Interviewer: The target is a rhodanese-related sulfurtransferase from Anaeromyxobacter sp.: MPMNVAPDATDELEWLQQWYASRCDGQWEHEKGVSIETIDNPGWRVMIDIDKDGFEKGDGVLEVVGDPPSEANQNIGGPDWMICRTQGARFIGAGDAGKLAAIIRCFREKVARAELAAKGEAK

The starting binder is a nanobody: QVQLQESGGGLVQPGGSLRLSCAASGSSVRFDFSGWYRQTPGNQRELVATINNFGDTKYADSLKGRFTISRENAENTVYLQMNSLKPEDTAIYYCKYIRLGSGLDVDTYWGQGTQVTVSS

Where do they meet?

Designer: Along the target strand from Gly60 to Val65 and its surroundings. The binder's Phe33 in CDR1 lies across Val61 to Val64, while CDR2 hydrogen-bonds to the strand's backbone and forms salt bridges with Glu63 and the helix residues Glu109 and Arg113. CDR3 covers the target's Ile83 and Arg85 and reaches the loop beginning at Gly66. Numbering is sequential along each chain, without an antibody scheme. Every structure and every verdict on binding here comes from prediction rather than measurement.

Interviewer: What happens with D105P+D107G in CDR3?

Designer: The calculation disfavors it. Asp105 sits near the like-charged target Glu71, and Asp107 only grazes that loop, so both look dispensable. The mutant has no reliable placement, however. Proline and glycine may upset the shape of CDR3.

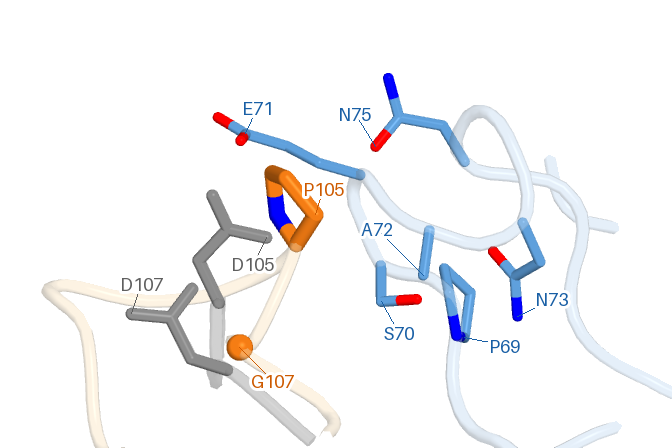
D105P+D107G beside target Ser70 to Asn73, with old side chains gray, new ones orange and target residues blue. Dashes in these pictures mark polar contacts in a single prediction; the text goes by what most predictions agree on, which may be fewer bonds.

Interviewer: And F33M+L104P?

Designer: The modelled interaction gets much weaker. Phe33 covers the target strand, and Leu104 in CDR3 rests against the target's Arg85, Ile92 and Ala94. Losing the ring or constraining the loop could each matter, but there is no dependable structure to inspect.

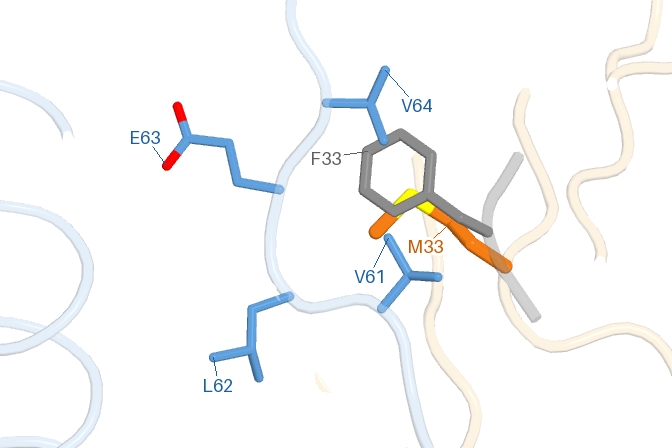
F33M with target Val61 to Val64.

Interviewer: What about F33M+D56A?

Designer: This mutant is less likely to bind, by the model, and its position is uncertain. Besides the ring, it gives up the CDR2 carboxylate that pairs with target Arg113. The two costs cannot be separated.

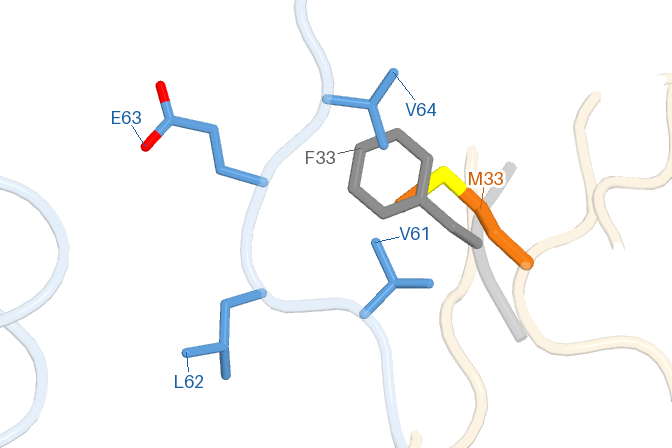
F33M beside target Val61, Leu62, Glu63 and Val64.

Interviewer: How does F54H+T108Q fare?

Designer: It is strongly disfavored, with no trustworthy placement. Phe54 in CDR2 lies against the target's Gly60 and Leu62, whereas Thr108 in CDR3 only brushes Asp67 and Asn73. I suspect polar histidine suits that nonpolar patch poorly, though neither replacement appears alone.

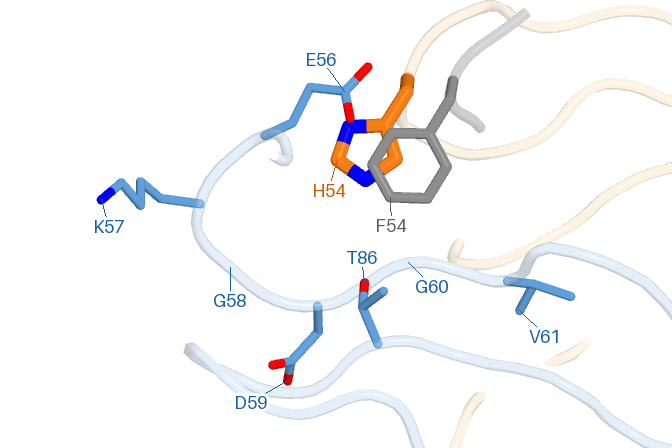
F54H near target Glu56 to Val61 and Thr86.

Interviewer: And F33I+D56S?

Designer: By the model, binding becomes far less likely, and no clear arrangement emerges. Branched isoleucine may not span the target strand as a flat ring does, and serine cannot form a salt bridge with target Arg113. Either could contribute.

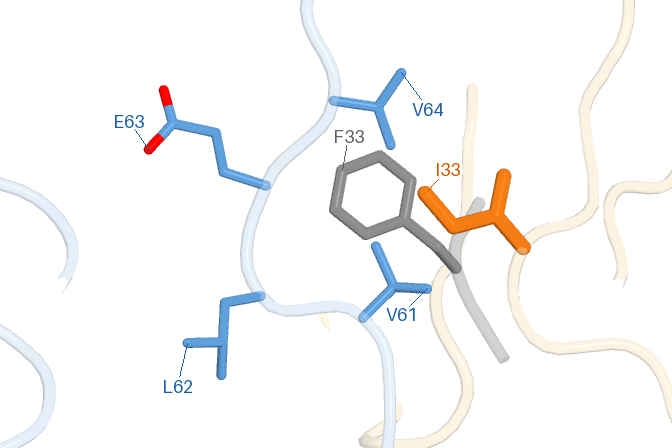
F33I with target Val61 to Val64.

Interviewer: What does K96Q do?

Designer: The calculation favors it, and it becomes the working design. Glutamine at this CDR3 position keeps the hydrogen bond to the backbone of target Gly66 but gives up the salt bridge with Asp67. The binder's framework Tyr37 now also bonds to Gly66, and its Val106 meets target Pro68. A neutral amide may let this region settle more closely, outweighing the lost charge pair.

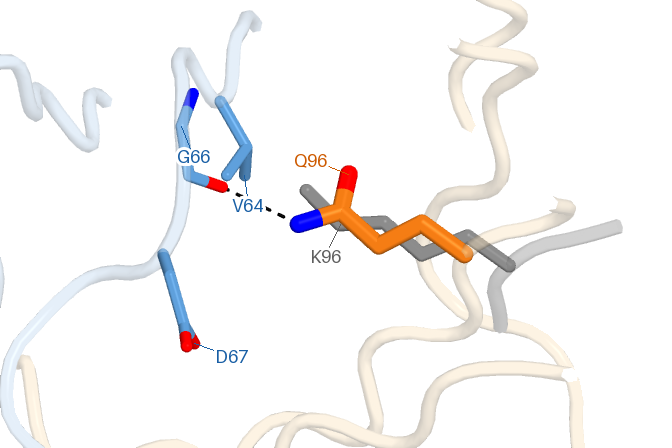
K96Q beside target Val64, Gly66 and Asp67.

Interviewer: With Gln96 in place, what about L100F?

Designer: The modelled interaction weakens sharply. Leu100 in CDR3 fits against the target's Val61 and Arg85, and with phenylalanine the binder cannot be placed reliably. Both residues are hydrophobic, so the ring's size or shape is the likely trouble.

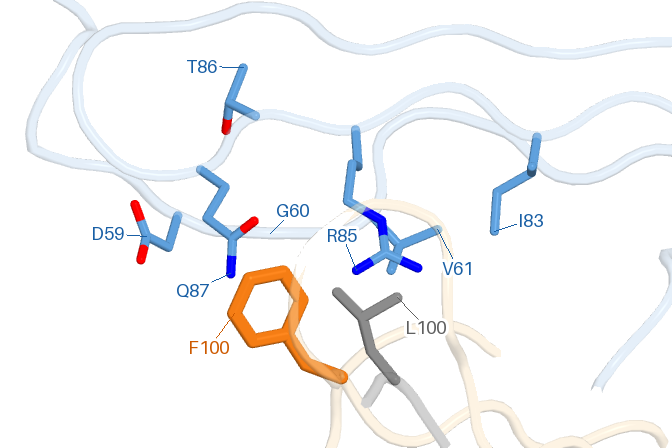
L100F among target residues including Val61, Ile83 and Arg85.

Interviewer: And I98L, also in CDR3?

Designer: The prediction is essentially unchanged, so Ile98 stays. Leucine still touches target Val64 and also reaches Ile83, while CDR2 gains hydrogen bonds to the target backbone. However, the binder's Leu104, Val106 and Trp110 lose contacts with Ile83, Pro68 and Asp67, respectively. The gains and losses appear to cancel.

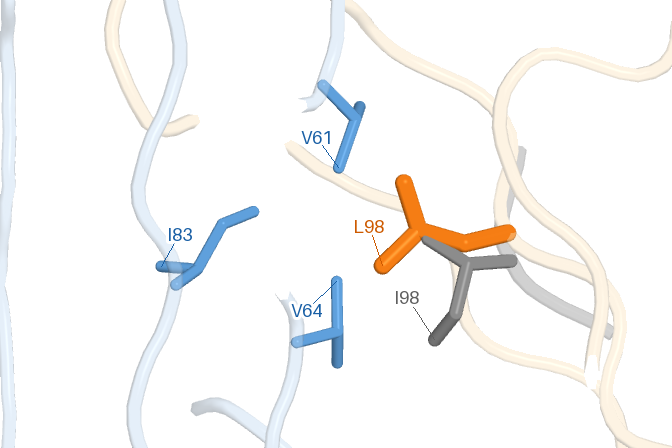
I98L with target Val61, Val64 and Ile83.

Interviewer: What comes of G103S?

Designer: It is disfavored by the calculation. The backbone of Gly103 hydrogen-bonds to target Arg85, while serine only skims Arg85 and Gln87. The binder's Gly101 and Leu104 also let go of Arg85, and Leu104 leaves Ile83, suggesting that this stretch of CDR3 shifts.

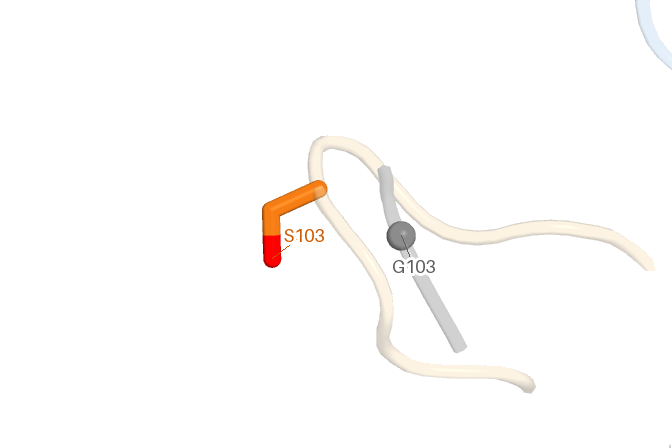
G103S, with the old binder laid onto the new pose and no target residue close enough to draw.

Interviewer: And F33D+G103K?

Designer: This mutant is much less likely to bind, by the model, and has no credible placement. Aspartate would put a negative charge by the target's valines and Glu63, and lysine a positive one near Arg85. Both are plausible penalties.

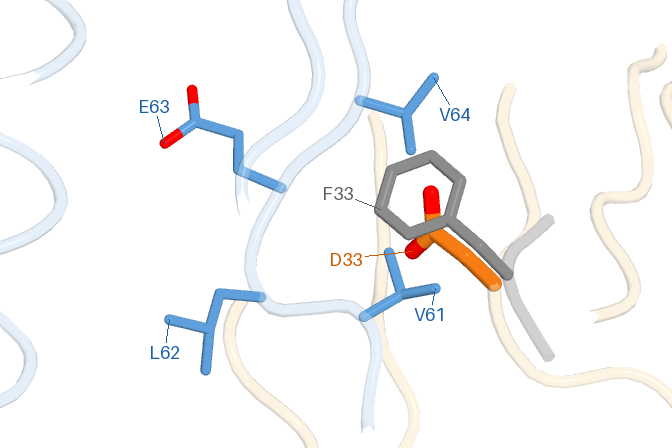
F33D beside target Val61 to Val64.

Interviewer: How about G103E+D107E?

Designer: The calculation has no real preference, and the working design stands. Glu103 keeps the backbone bond to target Arg85, Glu107 finds no lasting partner, and the binder's Leu104 loses target Ala94. So glycine is not essential at 103, at least in this pairing. Perhaps a negative charge suits the neighborhood of Arg85.

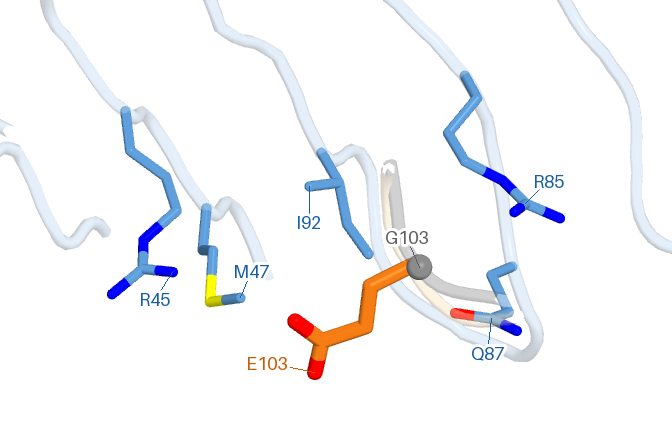
G103E near target Arg45, Met47, Arg85, Gln87 and Ile92.

Interviewer: What about L104G+D105S?

Designer: The modelled interaction holds about level, and the pair is not kept. Glycine gives up leucine's contacts with the target's Ile83, Ile92 and Ala94, and CDR3 largely releases Arg85. Removing the charge near target Glu71 might compensate, but the contacts do not explain why so much loss costs so little.

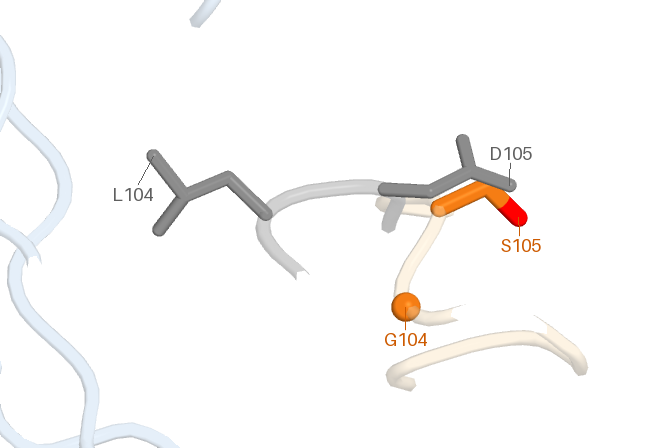
L104G+D105S, with the old binder laid onto the new pose and no target residue near enough to show.

Interviewer: And D56Y+K58R in CDR2?

Designer: The modelled interaction gets weaker. Tyrosine still leans on target Arg113 but cannot form the salt bridge. Arginine keeps the pairing with target Glu63 and reaches Met3, yet loses Glu109. CDR3 also sheds contacts, and its Asp105 comes close to target Glu71. Poorer charge pairing with the helix is a reasonable reading.

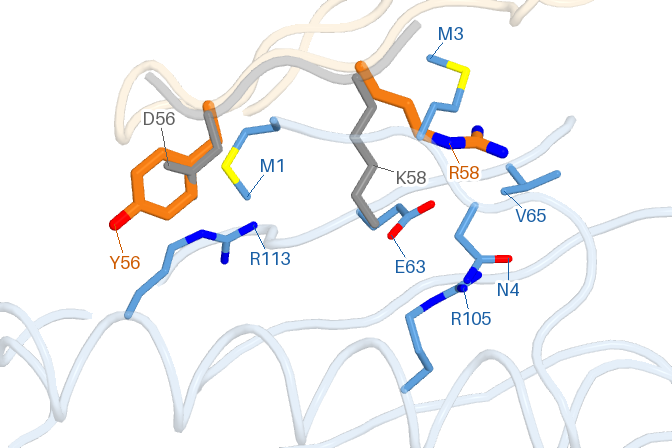
D56Y+K58R with target residues including Met3, Glu63 and Arg113.

Interviewer: What does D56E+I98V give?

Designer: It is more likely to bind, by the model, and both replacements join Gln96 in the working design. Glu56 forms its salt bridge with target Lys110 instead of Arg113, while still resting against that arginine. The smaller Val98 retains contact with target Val64. Glutamate's extra reach may help, but the gain belongs to the pair.

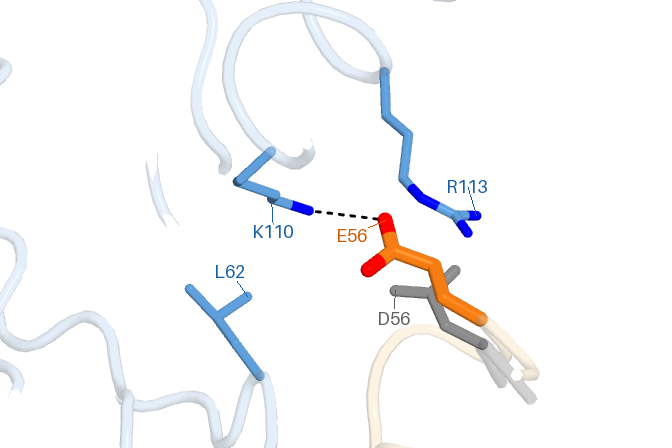
D56E beside target Leu62, Lys110 and Arg113.

Interviewer: And N53S+G101I?

Designer: The modelled interaction gets stronger, so both are kept. Ser53 in CDR2 retains asparagine's contacts, nestles against target Val61 and adds a backbone-to-backbone hydrogen bond with it. Ile101 trades glycine's backbone bond to target Arg85 for contact with Ala72. The binder's Asp32 also meets Val61, and its Asp105 bonds to Ser70. A smaller residue may let CDR2 approach the strand while isoleucine supports CDR3 against the loop, though their shares are unknown.

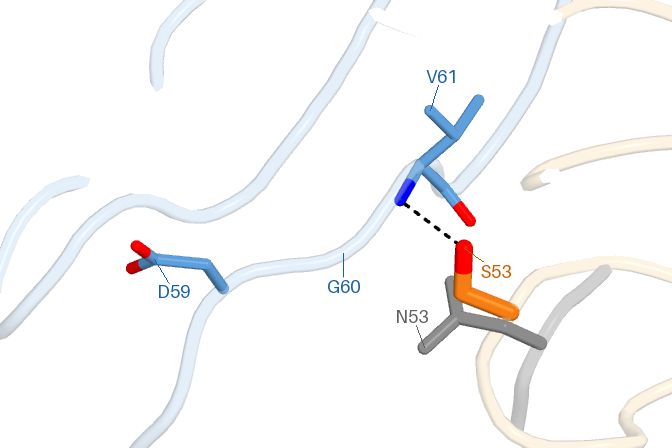
N53S with target Asp59, Gly60 and Val61.

Interviewer: Which design comes out best overall?

Designer: The one carrying N53S+D56E+K96Q+I98V+G101I, which the calculation favors far above the start: QVQLQESGGGLVQPGGSLRLSCAASGSSVRFDFSGWYRQTPGNQRELVATINSFGETKYADSLKGRFTISRENAENTVYLQMNSLKPEDTAIYYCQYVRLISGLDVDTYWGQGTQVTVSS

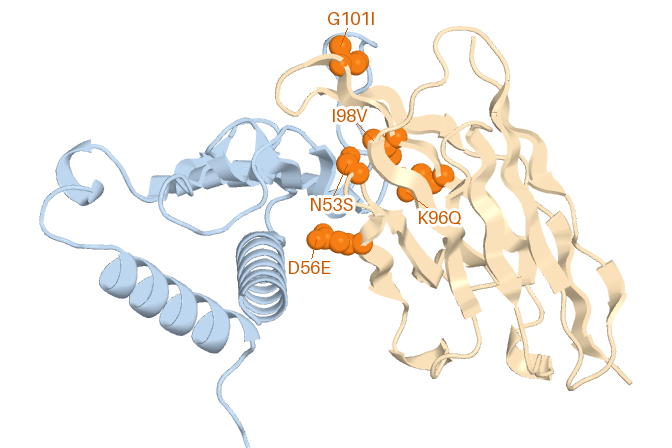
The whole final complex, with the target pale blue, the binder pale orange and side chains that differ from the start as orange spheres.

Interviewer: What does this target want from a binder?

Designer: The predictions favor nonpolar cover over its Gly60 to Val64 stretch, together with hydrogen bonds to its backbone. The binder's Phe33, Phe54, Val98 and Leu100 supply the cover, while Asn52 and a small Ser53 bond to the strand, and Tyr37 and a neutral Gln96 to target Gly66. Charges should be complementary, with binder Glu56 facing Lys110 and Arg113, and binder Lys58 facing Glu63 and Glu109. In CDR3, Ile101 and Asp105 to Asp107 engage the target loop, while Leu104 seems less essential than its contacts suggest.

The clearest things to avoid, by the model, are phenylalanine at binder position 100 and serine at 103. Mutants that replace Phe33 or Phe54, remove the acid at 56, or put proline at 104 or 105 are also disfavored, though that evidence comes entirely from paired replacements.